The surface that the binder covers is built from helices, where leucines and aromatic rings lie among polar and charged side chains. It belongs to a DUF6673 domain-containing protein from Oscillospiraceae, and the sequence shown may be just one domain of it.

Target: MRINGVELPLDLYDLETAGRVQKALCNLSQELGALERKDVDWCESLREQMGAICRFFDTAFGKGTARRLFGRRQNLRSGYDAVNEFFRAFYEIRSRPDML

Starting minibinder: MDDEKREIKDLLPILQVMVRALKHEPGENDEAKEKVSQIKSEIEEGLDILEAIIKGGGDDEDSEEEREEFREIKEKLEEFFEELMEIQDQRRRQ

Modelled complex:
């Protein structure tokens, strides 16, 4: 799949890739859940959320992926847009009839 | 049964991230924000129910009833996913 002009290979039939993606999803969900329970100011919350998104892509696709996607300008809207594009592609792949 | 548990485990973190992403949209659509908050609450209630079922599950009885419960939970989470994607798609049209 392609996100922000970056080609990200997503082969869910490859066990190593599926394992990395599954771990990345669980980590991201746990990090965001923990942030909802923290009492931090909103600027700190934005930084921590963007960090979690960057770690998600680096865990799923390898070191340096987040820098390729977002560069030096870390924008939380761009971060979540990229994650939502991943979710759309992930769900389409798992919903294909040939995956039955 | 294991397939449906796995699908639920895969879908839950996606839904949690989507709910948080949509809540971060500043001030554009209060109706959409309220709907997202309602879905978040239903997901959190479902997590508590799932934990209770998983801890109570371990018996080898009535696997059809457990299968139907997990299927219903999965279908509800898929419905939430579609609703959240629709809200996101409407945002993108701008």
């Amino acid at each position: 799949m392609r996100i922000n002009g970056v080609e990200l290979p997503l082969d869910l039939y490859d066990l190593e890739t599926a394992g990395r993606v599954q771990k990345a999803l669980c980590n991201l969900s746990q990090e965001l859940g923990a942030l909802e329970r923290k009492d931090v100011d909103w600027c700190e919350s934005l930084r921590e959320q963007m960090g979690a998104i960057c770690r998600f892509f680096d865990t799923a696709f390898g070191k340096g992926t987040a820098r390729r996607l977002f560069g030096r300008r870390q924008n939380l809207r761009s971060g979540y847009d990229a994650v939502n594009e991943f979710f759309r592609a992930f769900y389409e792949i798992r919903s294909r009839p040939d995956m039955l | 049964m294991d397939d449906e548990k796995r699908e639920i485990k895969d879908l839950l973190p996606i839904l949690q991230v989507m709910v948080r992403a949509l809540k971060h949209e500043p001030g554009e659509n209060d109706e959409a924000k309220e709907k997202v908050s309602q879905i978040k609450s239903e997901i959190e209630e479902g997590l508590d129910i799932l934990e209770a079922i998983i801890k109570g599950g371990g018996d080898d009885e009535d696997s059809e009833e457990e299968r139907e419960e997990f299927r219903e939970i999965k279908e509800k989470l898929e419905e939430f996913f579609e609703e959240l994607m629709e809200i996101q798609d409407q945002r993108r049209r701008q």

All interfaces here are generated by a model, and the effects on binding are predicted from them rather than measured. Each variant is made from, and compared with, the incumbent, the best design so far. Replacements always refer to the binder.

## Positions 14 and 78

The starting design has no reliable placement on the target, so neither I14 in its first helix nor E78 in its third has assignable contacts. What does I14Y+E78L do?

Result: Predicted binding is weaker, and the starting design stays. The placement remains uncertain, so contacts cannot explain the loss, and neither replacement can be blamed alone.

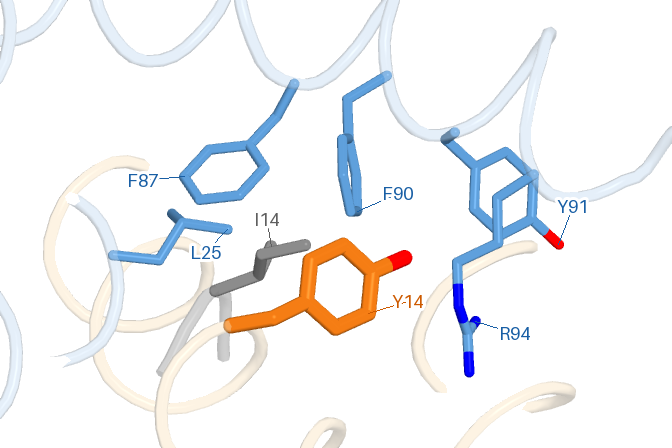
I14Y is shown with the old side chain gray, the new one orange, and target residues including L25, F87 and F90 blue. Throughout, dashed lines are the polar contacts of just the one model drawn; the text counts only contacts that most of the models share.

## Position 21

Binder A21, in helix 1, likewise has no assignable partner. How does the longer side chain of A21M fare?

Result: A predicted gain makes this the incumbent. The methionine rests against target Y80 and V83, probably supplying a hydrophobic anchor that alanine is too short to offer.

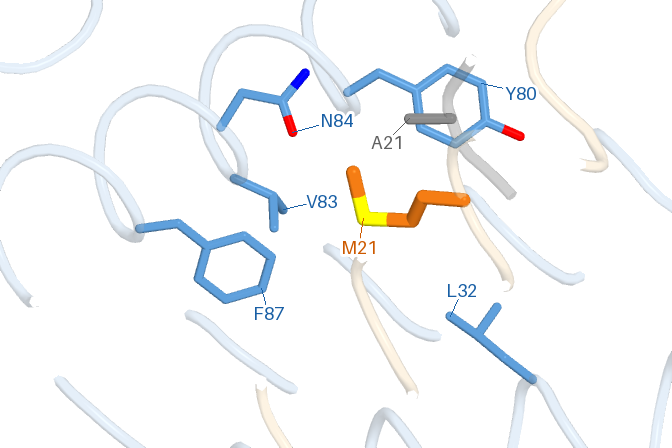
A21M is shown with target Y80, V83 and F87.

## Positions 6 and 7

Early in helix 1, binder R6 has no lasting partner and E7 only grazes target R94. What follows from R6E+E7Y?

Result: Predicted binding is much stronger, and both replacements are carried forward. E6 hydrogen-bonds to target Q22, while Y7 lies against target F90 and R94. R94 also trades its salt bridge with binder D10 for one with binder D3. This rearranged network may explain the gain, but the credit cannot be divided.

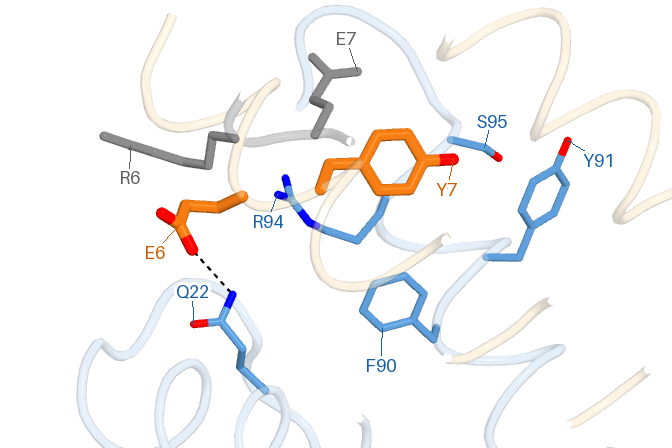
R6E+E7Y appears beside target Q22, F90 and R94.

## Position 10

Binder D10, in helix 1, hydrogen-bonds to target Q22 and touches L25 and F90. Does the extra methylene of D10E matter?

Result: The predicted effect is negative. Glutamate retains F90 but exchanges Q22 and L25 for a salt bridge to target R94, and binder E6 loses its hydrogen bond. The longer reach seems to disturb neighbouring interactions.

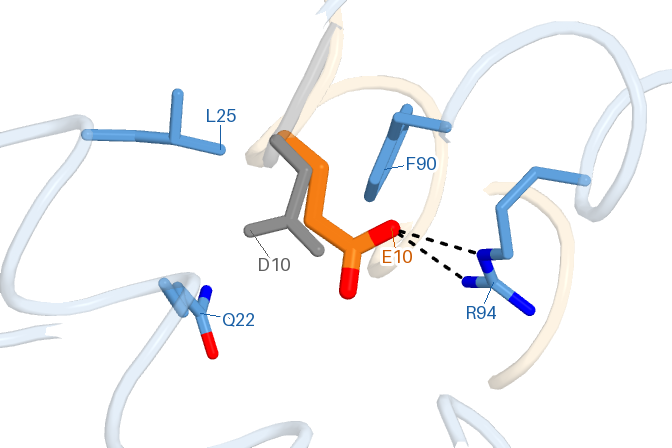
D10E is drawn among target Q22, L25, F90 and R94.

## Position 7

Binder Y7 leans on target F90 and R94. What happens when Y7F removes its hydroxyl?

Result: The variant is a poorer predicted binder. The ring contacts target Y91 and R94, leaving F90, and hydrogen bonds from binder D3 and E6 disappear. The hydroxyl may help orient the ring, although it shows no hydrogen bond to the target.

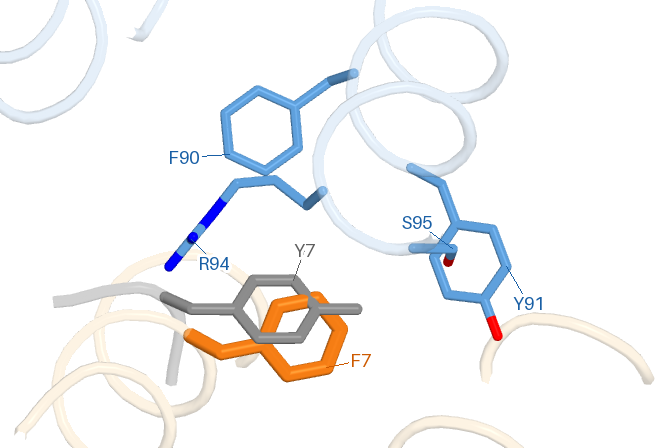
Y7F is shown with target F90, Y91 and R94.

## Position 3

Near the tip of helix 1, binder D3 holds target R94 through a salt bridge and a backbone hydrogen bond. What if D3N removes the charge?

Result: The replacement is predicted to weaken binding. Asparagine only brushes R94, which pairs with binder D10 instead. In this incumbent, the charge appears to help position the arginine.

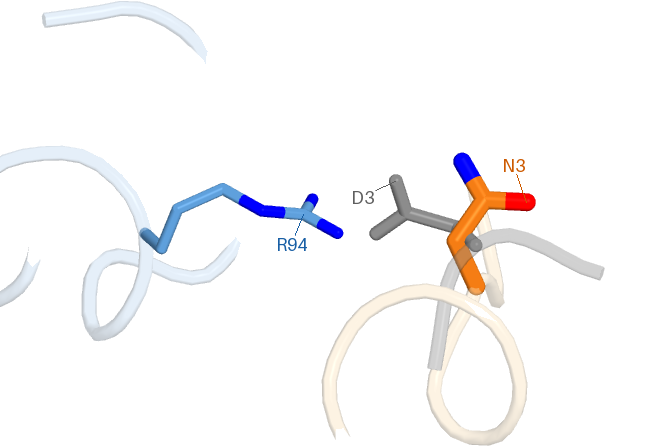
D3N appears beside target R94.

## Position 89

In helix 3, binder D89 forms a salt bridge with target R88. How does the hydrophobic replacement D89I compare?

Result: There is a large predicted loss. Isoleucine scarcely meets R88, probably leaving that charged group short of a polar partner.

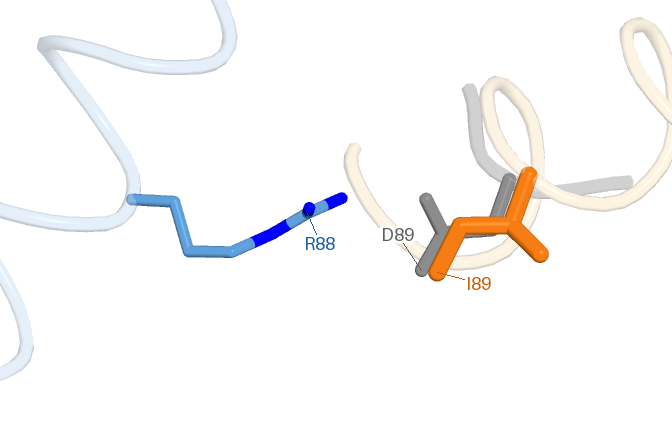
D89I is drawn with target R88.

## Position 18

Binder M18, in helix 1, sits against target F87. What comes of exchanging one hydrophobic residue for another in M18L?

Result: Predicted binding is far weaker. Leucine still touches F87, but binder D3 and E6 lose their bonds to target R94 and Q22. The local contact does not explain this, though a branched side chain may seat the helix differently.

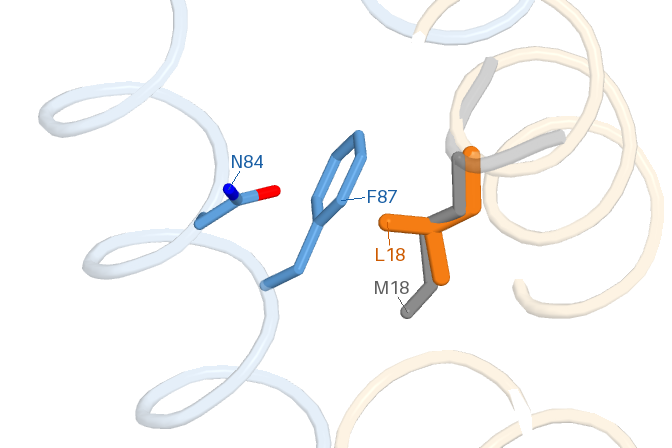
M18L is shown near target N84 and F87.

## Position 20

Binder R20, in helix 1, hydrogen-bonds to target S29, touches L32 and G33, and forms a salt bridge with E36. What does R20F do here?

Result: The predicted effect is positive, and the variant becomes the incumbent. Phenylalanine settles against target L32, E36 and Q49. Covering this patch with a ring apparently outweighs the lost polar bonds, for which water would compete.

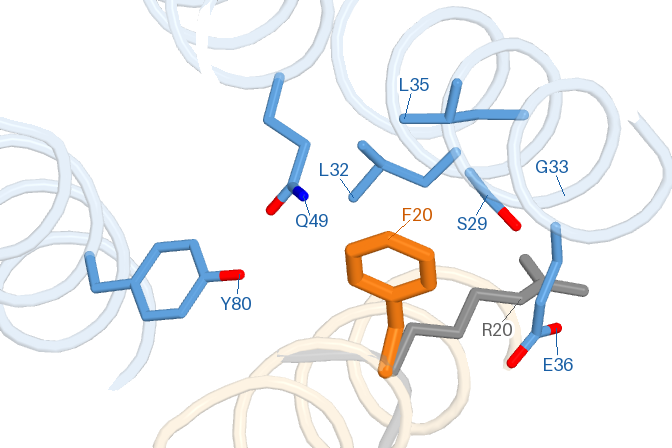
R20F appears with target S29, L32, E36 and Q49.

## An amide at position 89

Binder D89 still pairs with target R88. What happens when D89N keeps the shape but drops the charge?

Result: Predicted binding is about the same, and the incumbent stays. Asparagine hydrogen-bonds to R88, suggesting that a neutral polar partner can serve where isoleucine cannot.

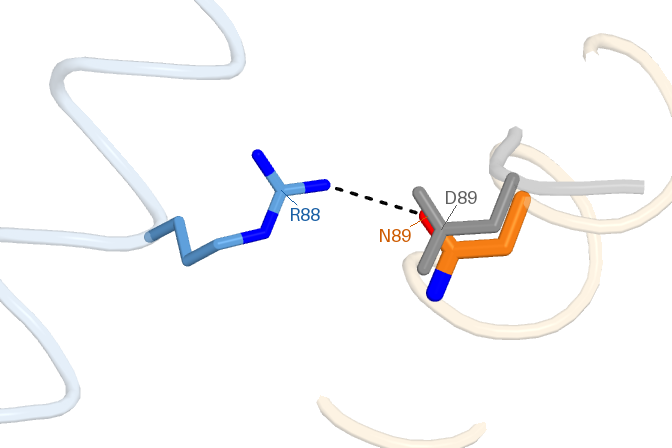
D89N is shown beside target R88.

## Positions 13 and 89

Binder P13, in helix 1, touches target L25, while D89 pairs with target R88. How does P13A+D89E fare?

Result: The predicted effect is neutral, and neither replacement is kept. Alanine still meets L25 and glutamate preserves the salt bridge, which may be why little changes, even though alanine usually suits helices better than proline.

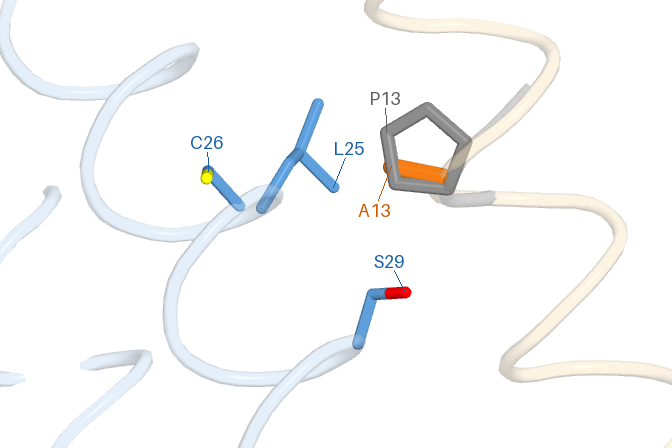
P13A is drawn with target L25, C26 and S29.

## Position 85

Binder M85, in helix 3, lies along target R88. What does the shorter, branched side chain of M85V bring?

Result: This is a much poorer predicted binder. Valine makes no lasting target contact, the binder shifts, and its D3 and E6 lose their bonds, although new contacts form farther along helix 1. Methionine's reach probably helps hold the orientation.

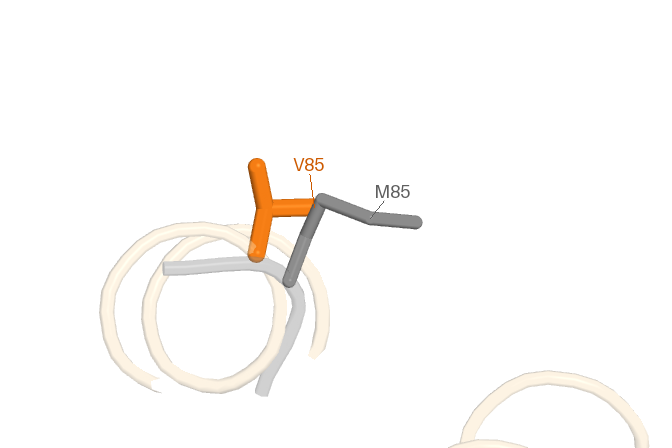
M85V is shown with the old binder laid onto the new pose.

## Position 3 revisited

Binder D3 has the same bonds to target R94 as before, but the incumbent now carries F20. What does D3N do in this setting?

Result: Predicted binding is essentially unchanged, and D3 stays. This time asparagine keeps the backbone hydrogen bond and makes another to R94. Holding R94 thus seems more important than the charge itself, though the contacts do not reveal how distant F20 would alter the response.

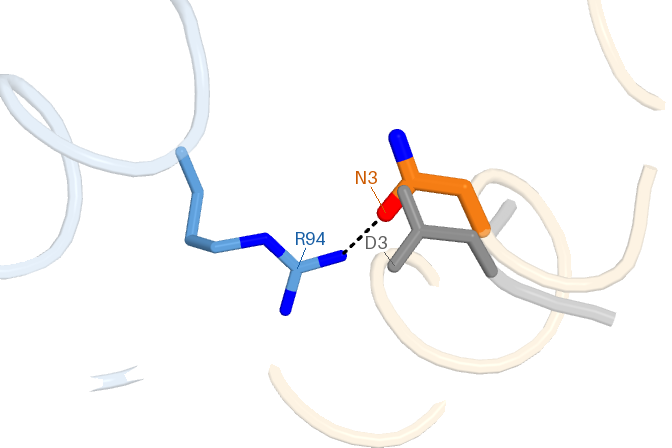
D3N is drawn next to target R94.

## A larger ring at position 20

Binder F20 covers target L32, E36 and Q49. What difference does F20W make?

Result: There is no clear predicted gain or loss, so F20 remains. Tryptophan keeps those partners, reaches target L35 and hydrogen-bonds to the backbone of L32. The cost of accommodating its bulk may offset these additions.

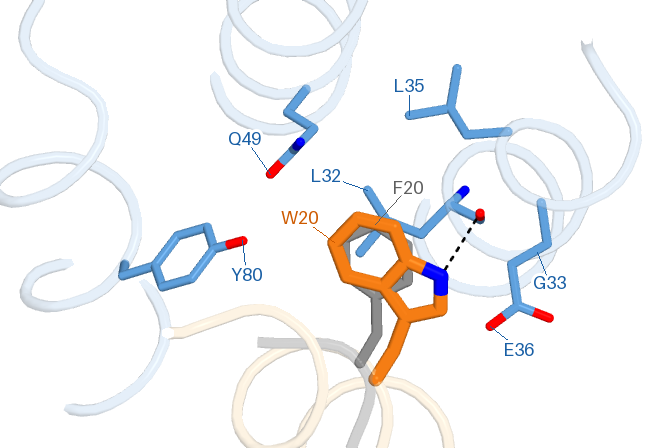
F20W appears among target L32, L35, E36 and Q49.

## Positions 10 and 89

Binder D10 engages target Q22, L25 and F90, and binder D89 pairs with target R88. What is the effect of D10F+D89Q?

Result: The pair is predicted to weaken binding. Phenylalanine extends onto target A18 and V21 but gives up the hydrogen bond to Q22, glutamine hardly engages R88, and binder D3 and E6 lose their bonds. Lost polar contacts may outweigh the broader packing, and either replacement could be responsible.

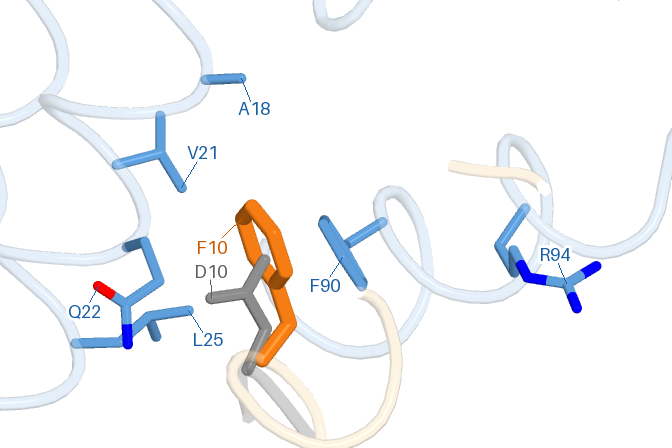
D10F is shown with target A18, V21, Q22, L25 and F90.

## Position 92

Late in helix 3, binder R92 rests against target D81 in a salt bridge. How does R92S compare?

Result: The predicted effect is strongly negative. Serine finds no stable partner, and the binder moves, bringing its I14 and M18 onto target Y91 while breaking its bonds from D3 and E6. The salt bridge probably pins this end of the interface.

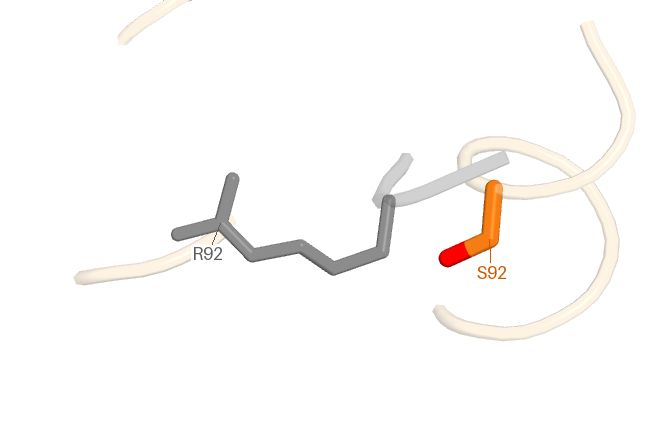
R92S is shown with the old binder superimposed on the new pose.

## What this target wants

The best design carries R6E+E7Y+R20F+A21M. It is a far better predicted binder than the start, with a confidently modelled interface.

Final sequence: MDDEKEYIKDLLPILQVMVFMLKHEPGENDEAKEKVSQIKSEIEEGLDILEAIIKGGGDDEDSEEEREEFREIKEKLEEFFEELMEIQDQRRRQ

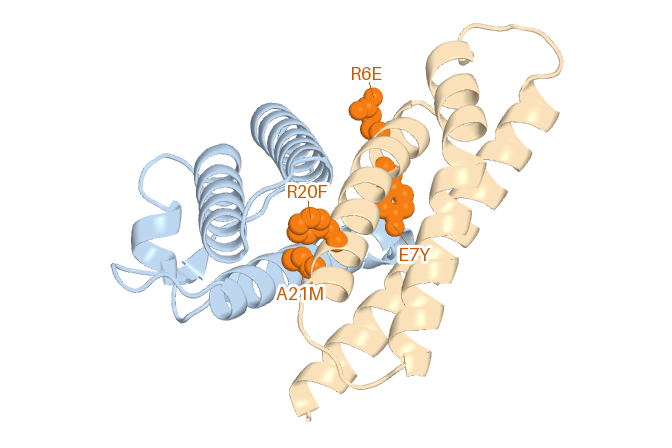
The final complex has the target in pale blue, the binder in pale orange, and side chains that differ from the start as orange spheres.

The predictions favor a hydrophobic face on helix 1. Binder I14, V17 and M18 together cover target L25, L28, L32, F87 and F90, extended by methionine at 21 and an aromatic ring, phenylalanine or tryptophan, at 20. Earlier in that helix, they favor a network around target Q22 and R94: binder E6 together with Y7, the short aspartate at 10, and aspartate at 3, where asparagine is tolerated only in the design carrying F20.

On helix 3, binder E78, F81 and E82 meet target Y91. The predictions favor methionine at 85 and a polar residue at 89 that engages target R88, with arginine at 92 for target D81. They disfavor shortening 85 or 92, isoleucine at 89, and even the conservative-looking Y7F, D10E and M18L, each of which disrupts modelled bonds beyond its own position.